The surface covered by this antibody Fv was a patch of helices, loops and short stretches of strand on GNAT10, the chloroplastic GCN5-related N-acetyltransferase 10 of Arabidopsis thaliana. Structures and outcomes alike were computed, with a prediction model standing in for any assay.

Target sequence: CASTESLTSLTQNNAAEIELKYLVSQHGWDVRRLNRDDEDEIRRVSLVQAEAFHIPLALFDDFFFMFFQAEVLSALLYKLKNSPPDRYACLVAEQTSETETLSSSSVVGVVDVTAQTESSVLRYFPGVEEYLYVSGLAVSKSQRRKKMASTLLKACDVLCYLWGFKLLALRAYEDDAAARNLYSNAGYSVVETDPLWTSTWIGRKRRVLMSKRFS

Starting Fv: VH: EVQLVESGGGLVQPGGSLRLSCAASGFTFSDYYIHWVRQAPGKGLEWVAYISSSGSYTYYADSVKGRFTISADTSKNTAYLQMNSLRAEDTAVYYCAREWELPDAFDIWGQGTLVTVSS VL: DIQMTQSPSSLSASVGDRVTITCRASQSISSYLAWYQQKPGKAPKLLIYAASSLQSGVPSRFSGSRSGTDFTLTISSLQPEDFATYYCQQYYSTPYTFGQGTKVEIK

Computed backbone of the complex, before any changes:
Amino acid sequence: CASTESLTSLTQNNAAEIELKYLVSQHGWDVRRLNRDDEDEIRRVSLVQAEAFHIPLALFDDFFFMFFQAEVLSALLYKLKNSPPDRYACLVAEQTSETETLSSSSVVGVVDVTAQTESSVLRYFPGVEEYLYVSGLAVSKSQRRKKMASTLLKACDVLCYLWGFKLLALRAYEDDAAARNLYSNAGYSVVETDPLWTSTWIGRKRRVLMSKRFS
Amino acid sequence: EVQLVESGGGLVQPGGSLRLSCAASGFTFSDYYIHWVRQAPGKGLEWVAYISSSGSYTYYADSVKGRFTISADTSKNTAYLQMNSLRAEDTAVYYCAREWELPDAFDIWGQGTLVTVSS
Amino acid sequence: DIQMTQSPSSLSASVGDRVTITCRASQSISSYLAWYQQKPGKAPKLLIYAASSLQSGVPSRFSGSRSGTDFTLTISSLQPEDFATYYCQQYYSTPYTFGQGTKVEIK
Repeated sequence: CASTESLTSLTQNNAAEIELKYLVSQHGWDVRRLNRDDEDEIRRVSLVQAEAFHIPLALFDDFFFMFFQAEVLSALLYKLKNSPPDRYACLVAEQTSETETLSSSSVVGVVDVTAQTESSVLRYFPGVEEYLYVSGLAVSKSQRRKKMASTLLKACDVLCYLWGFKLLALRAYEDDAAARNLYSNAGYSVVETDPLWTSTWIGRKRRVLMSKRFS
Repeated sequence: EVQLVESGGGLVQPGGSLRLSCAASGFTFSDYYIHWVRQAPGKGLEWVAYISSSGSYTYYADSVKGRFTISADTSKNTAYLQMNSLRAEDTAVYYCAREWELPDAFDIWGQGTLVTVSS
Repeated sequence: DIQMTQSPSSLSASVGDRVTITCRASQSISSYLAWYQQKPGKAPKLLIYAASSLQSGVPSRFSGSRSGTDFTLTISSLQPEDFATYYCQQYYSTPYTFGQGTKVEIK
């Protein structure tokens, strides 16, 4: 059966075909685009993102978490409503079904990919007019989840190819050794660290810009 | 009862400004996006703008971008449309409508308020 | 932007007639399509959401269907109160867009 889609045909911005296919299936994880027709999945994704990035408070934490999740959901819906399908994707990871069809409510990992043209990045890459920015990588807490994060990053590589981009970029906090190792192992290299003076701002930590080039 | 009530329409000269209000009652305001849709006399419906349920995100039709600003005051359950640099082609009945925070149709509309831009 | 092409722009029909109005999207919008009824001097009223789901309180003579990017509103037996203008609307992506409307008039 010649059912395999050509990667070349997918670079023609066929968003419906991209949304219907697993981008990567490795290490027991399937990665695909968020199903924007599935209200439960959208809410589940916002919860995964909120849980990963919420800073718990000792008092009234449930109340503040509810506000934070509402903000995360609002941001996700804004991107889904307002972004062209070949310039933004929310990628979701779920466990590969071994013997049965399973519900999409099993989503346990997510990452956002957005086409950008920011001069703060492009000034380091002469001849590059746009790139894909990786953000919002969030995974559950088990040791097995390291392979989930790497599989999500591999799916970003696949999108980069399918959308015709030559550059992936992301930022990681300088003091987050686990994230930096994860990205280095996925083929990202440090480009620039935030200027030292930014570390003296309240609530700001230094970040490193990391990138991955193709071709 | 669930309702939206627009106010603030009227006659204004070209280049003038006007602020419309959309007062909500009977539902949890923060669970809904608020949209503005307009209808020129004898014409069809044209989407104008929305504000997200959190108040943090806005989007505008190209025909009004840079001239209109949508905002909300959740403490008053009211959305606003500030219309600046008005033109004759902005003459229309302006409706507000709600959309559930997940993608949905507009199940509740206000009665509309007429804006006339004429010298 | 997603264009919604509605046809016909007007039609004349008698009470009891079966009326069909169509709406075509310029690209896939999944089932994110609504149908509204508007009478003169009144706000639009939601009839159908999600292409085929009947809004609460709307008579069962109204129905909607989808075939790919083609959407249809059907009134199985036209009643006197159904003479109005009908609009389709996509809510798949911004800017949300409406069809130009179909005026249903007495023959």

Numbering is sequential along each chain, and binder residues are marked VH or VL. Each trial was built on and compared with the reference, the best design so far. The first reference was the starting Fv, which the model could not place reliably on the target.

Trial 1, VL S93D, was neither favored nor disfavored by the calculation. It added a negative charge to CDR-L3, but the Fv still had no dependable position, and the replacement was dropped.

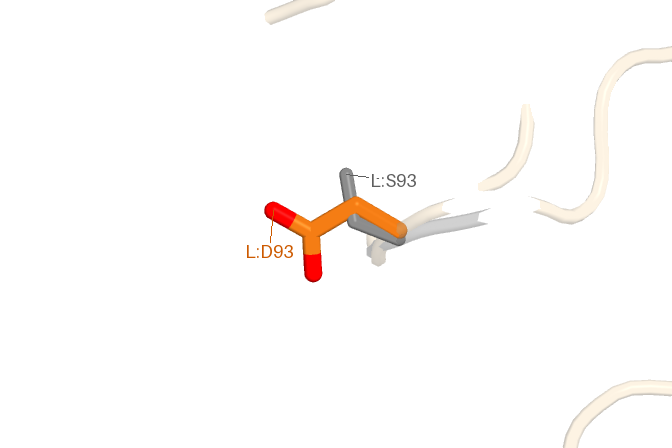
VL S93D, with the old binder overlaid on the new pose, the old side chain gray and the new one orange; target residues, blue in close-ups, are too distant to appear. Only one of the repeated predictions is pictured each time, with dashes for its possible hydrogen bonds; only those that persist from model to model count as bonds in the text.

Trial 2, VL Y91H, fared as poorly in silico as the reference. A smaller, more polar ring in CDR-L3 left the binding mode unresolved, and the reference stood.

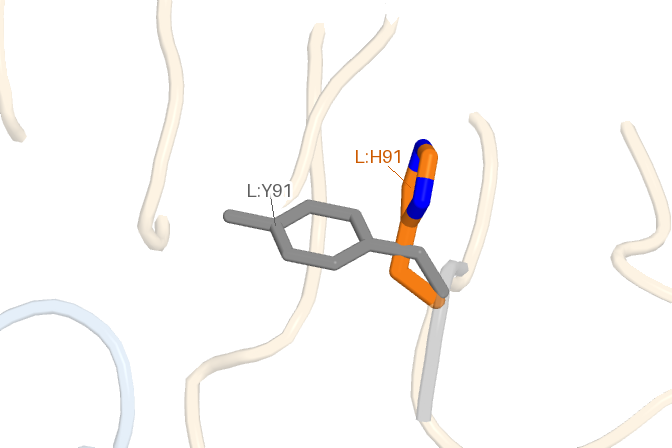
VL Y91H, with the old binder overlaid on the new pose and no target residue near enough to draw.

Trial 3, VH L102M + VL Y91S, was no better by the score, yet it became the reference. It put a more flexible hydrophobic side chain in CDR-H3 and removed a ring from CDR-L3. Both replacements were carried forward, although the pose remained uncertain.

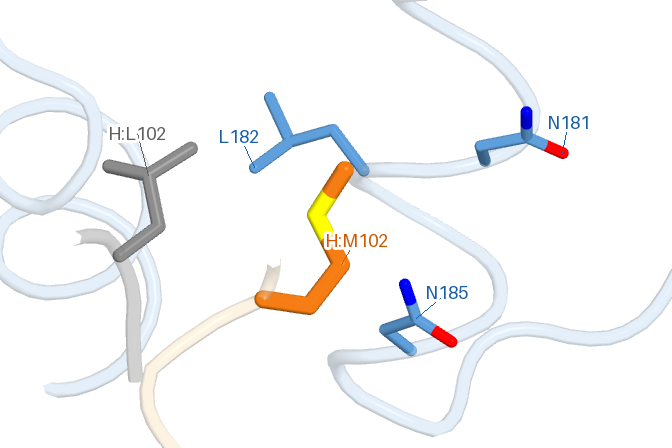
VH L102M near target N181, L182 and N185, with the old binder overlaid on the new pose.

Trial 4, VH Y59S + VH M102L, gave an equally poor predicted binder. Trimming a CDR-H2 tyrosine while restoring the leucine yielded no trustworthy contacts, and neither replacement was kept.

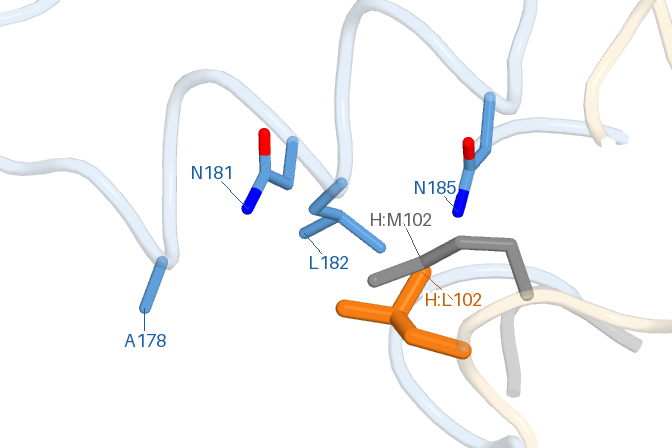
VH M102L beside target A178, N181, L182 and N185.

In trial 5, VH E101D + VH M102L came out level with the reference. Shortening the CDR-H3 acid by one carbon, next to the restored leucine, did not settle the Fv on the target, so the reference was unchanged.

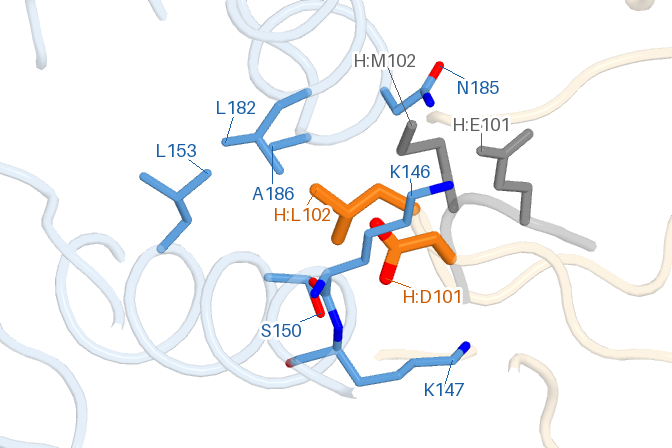
VH E101D + VH M102L among target K146, K147, S150, L182 and N185.

Trial 6, VH Y57S + VH P103L + VL S93T, made no difference by the score. It removed an aromatic ring, lifted a proline's backbone constraint and added a methyl group, each in a different loop. No credible pose emerged, and all three were dropped.

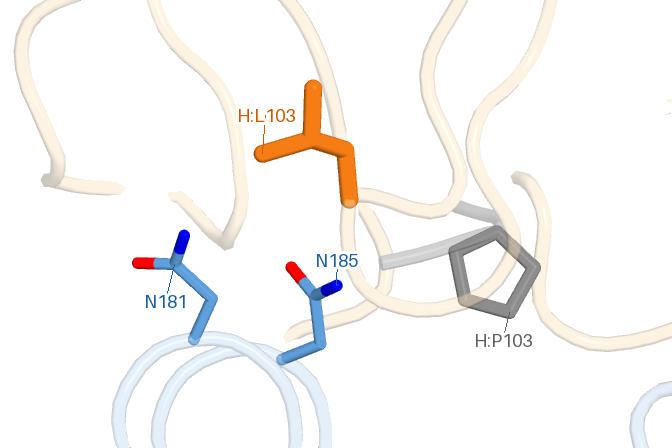
VH P103L near target N181 and N185, with the old binder overlaid on the new pose.

Trial 7, VH M102L + VL S30Y, was no more likely to bind, by the model. With leucine restored and a large aromatic in CDR-L1, placement was still unreliable, and the trial 3 design remained the reference.

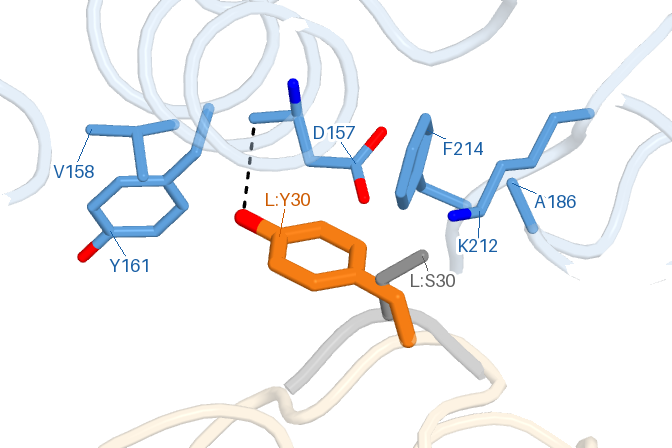
VL S30Y with target D157, V158, Y161, A186, K212 and F214.

Trial 8, VH S53P + VH G55S + VH S56G + VH E101D + VH M102L, outperformed the reference in silico by a wide margin and took its place. The Fv now had a defined pose. VH D101 lay against target R145 and K147 and hydrogen-bonded to the latter's backbone, placing an acid beside a basic loop. VH L102 rested on target L182 and N185, where leucine against leucine offered a hydrophobic match.

The three CDR-H2 replacements made no lasting target contact, yet they were all that separated this design from trial 5. As a group, they therefore mattered. Adding a proline and moving a glycine may have changed the loop's preferred shape, although the contacts did not establish that. Whether the CDR-H3 replacements were also needed went untested.

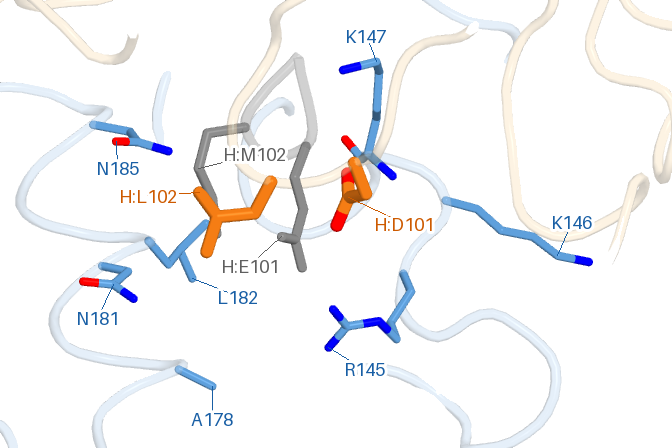
VH E101D + VH M102L with target R145, K146, K147, L182 and N185.

Trial 9, VH S52Y + VH S54D, was probably a poorer predicted binder and was not kept. VH S52 had made no consistent contact, whereas the tyrosine leaned on target K146. VH position 54 only grazed that lysine as either serine or aspartate. Elsewhere, VH Y33 gained a hydrogen bond to the backbone of target H27. These gains did not explain the apparent decline, though a bulky neutral ring may have been an awkward neighbor for the lysine.

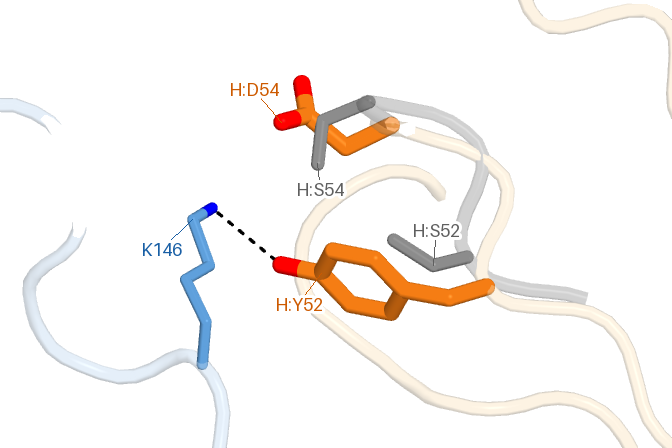
VH S52Y + VH S54D beside target K146.

Trial 10, VL S28Y, was strongly disfavored by the calculation. The serine had no stable target contact, yet replacing it alone cost the Fv its defined pose. One possible reading was that this part of CDR-L1 had too little room for a large ring. The serine was retained.

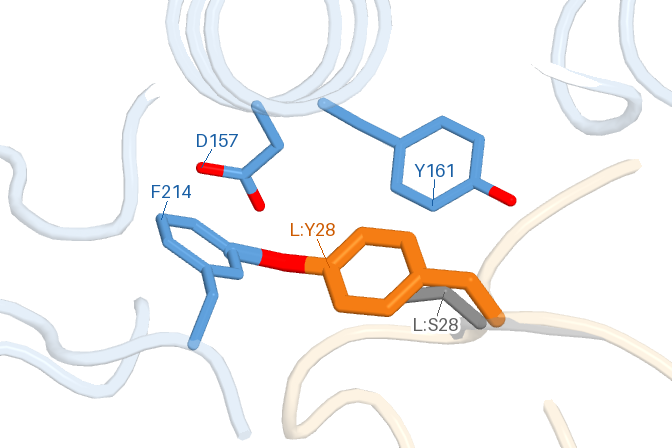
VL S28Y near target D157, Y161 and F214, with the old binder overlaid on the new pose.

In trial 11, VH Y57L + VH Y59W + VL S30L proved far inferior by the score and was discarded. In the reference, VH Y57 had lain across target H27 and G28, VL S30 had hydrogen-bonded to target K212 and the backbone of target A186, and VH Y59 had no regular partner. Afterward the model could no longer place the Fv with confidence. Leucine offered neither tyrosine's flat face nor serine's hydroxyl, so either loss could have contributed, as could the bulk of the tryptophan.

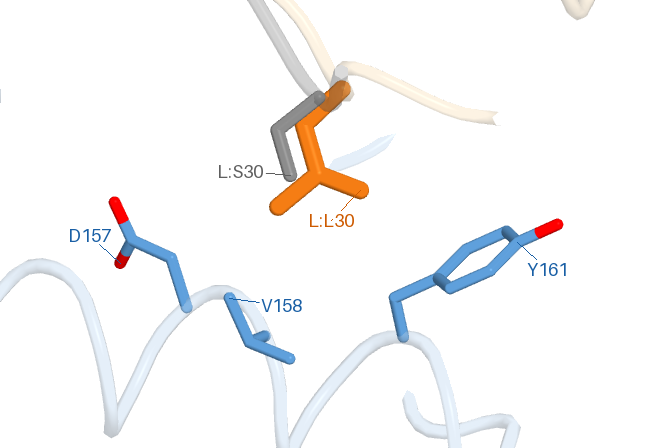
VL S30L near target D157, V158 and Y161, with the old binder overlaid on the new pose.

Trial 12, VH S52D + VH S54D + VH D104E + VL Y92W, gave a far better predicted binder and became the reference. Where the serine had been unengaged, VH D52 lay against target K146 and formed a salt bridge with it, while VH D54 stayed marginal. VH D104 had paired with target K147 alone, and the longer glutamate also reached target K154. VL W92 preserved the tyrosine's packing and backbone hydrogen bond with target K154, spread its larger ring onto target D157 and V158, and added a backbone hydrogen bond to target Q26.

The pose shifted as well. The backbone of VH S30 gained a hydrogen bond to target K146, and target S150 picked up a hydrogen bond from VH D101 and packing from VH L102. Meanwhile VH D101 left target R145, and VL Y32 left target A186. Better charge pairing and broader aromatic contact plausibly accounted for the gain, but no replacement was isolated. VH S54D had also appeared in trial 9, which made it an unlikely sole cause.

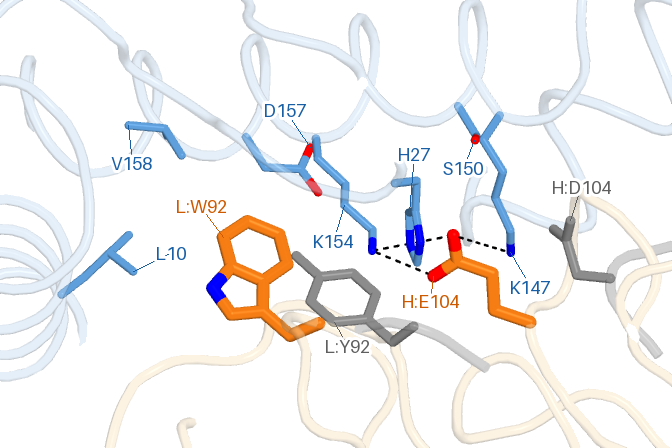
VL Y92W + VH D104E with target H27, K147, S150, K154, D157 and V158.

Trial 13, VL S28T + VL Y32W, performed about the same in silico, and the reference stood. VL S28 had come to rest on target Y161, and threonine, a modest step up in size, did likewise. VL W32 kept the tyrosine's contact with target K154, reached target A186 and hydrogen-bonded to target D157. VL S30 gained packing against target Y161, as did VL Y49 against target N185. The hydrogen bond to target S150 passed from VH D101 to VH E104, while VH L102 lost both its packing and its backbone hydrogen bond with target N185. Gains and losses may have roughly cancelled.

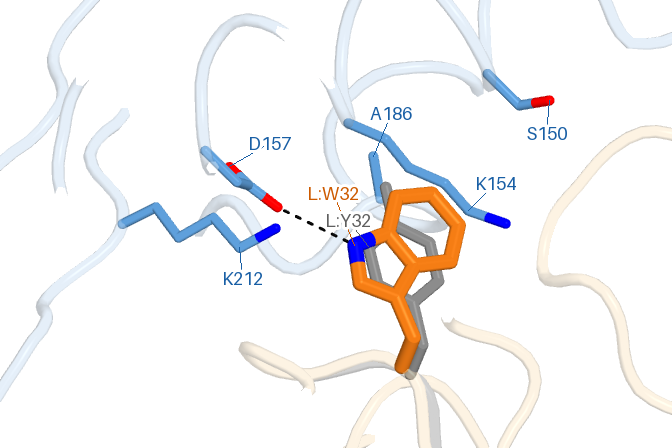
VL Y32W among target S150, K154, D157, A186 and K212.

Trial 14, VL Y32W + VL A50S + VL S93D, was less likely to bind, by the model, and was not adopted. VL W32 made the same contacts as in trial 13 and also touched target S150. VL A50 had only brushed target S184 and N185, whereas the serine hydrogen-bonded to the latter's backbone. VL D93 turned a glancing contact with target Q26 into a hydrogen bond, and VH D31 gained packing, a backbone hydrogen bond and a salt bridge with target R144.

Once again, VH D101 lost its bond to target S150 and VH L102 lost its hold on target N185. Trial 13 had absorbed those losses, so they did not by themselves explain the decline. The new polar groups may have cost more to strip of water than their bonds repaid, but no single replacement could be blamed.

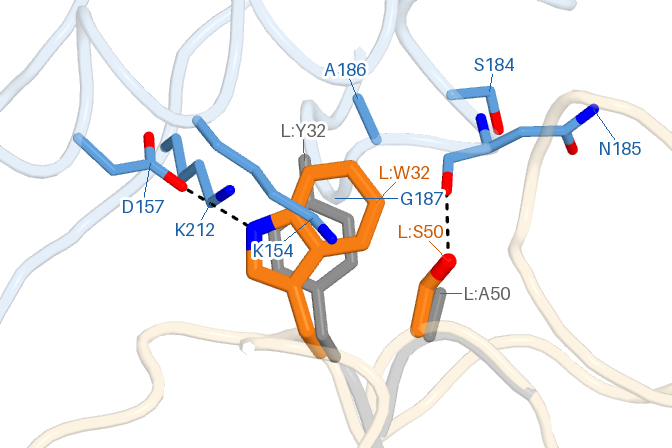
VL Y32W + VL A50S with target K154, D157, S184, N185 and A186.

The best design overall came from trial 12 and was a far better predicted binder than the start, with a confidently modelled interface. It carried VH S52D + VH S53P + VH S54D + VH G55S + VH S56G + VH E101D + VH D104E + VL Y91S + VL Y92W.

Final Fv: VH: EVQLVESGGGLVQPGGSLRLSCAASGFTFSDYYIHWVRQAPGKGLEWVAYIDPDSGYTYYADSVKGRFTISADTSKNTAYLQMNSLRAEDTAVYYCAREWDLPEAFDIWGQGTLVTVSS VL: DIQMTQSPSSLSASVGDRVTITCRASQSISSYLAWYQQKPGKAPKLLIYAASSLQSGVPSRFSGSRSGTDFTLTISSLQPEDFATYYCQQSWSTPYTFGQGTKVEIK

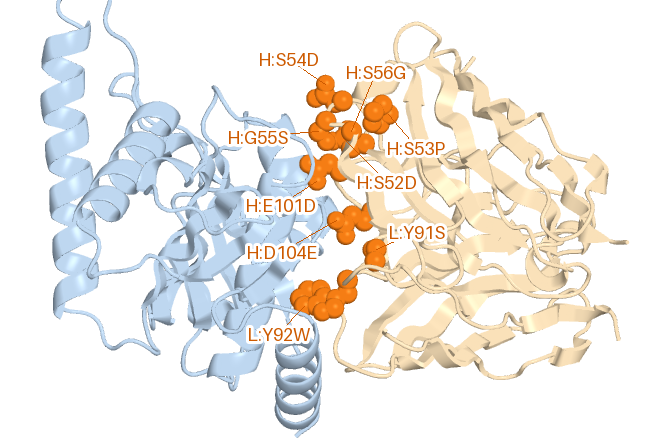
The whole final complex, with the target pale blue, the binder pale orange and side chains that differ from the start as orange spheres.

Against this target, the predictions favored acids facing its lysines: VH D52 at target K146, VH E99 and VH D101 at target K147, and VH E104 spanning target K147 and K154. Around these they favored hydrophobic and aromatic packing, with VH L102 on target L182 and N185, VL W92 across target K154, D157 and V158, and VH Y50, VH Y57 and VL Y96 around target H27. Small polar residues suited CDR-L1, where VL S28 met target Y161 and both VL S30 and VL S31 hydrogen-bonded to target K212. The model also preferred the combination of VH P53, VH S55 and VH G56, despite its lack of direct contact.

The predictions argued against tyrosine at VL position 28 and, tentatively, at VH position 52. They also disfavored the combinations VH Y57L + VH Y59W + VL S30L and VL Y32W + VL A50S + VL S93D. Extra contacts alone did not make a better predicted binder.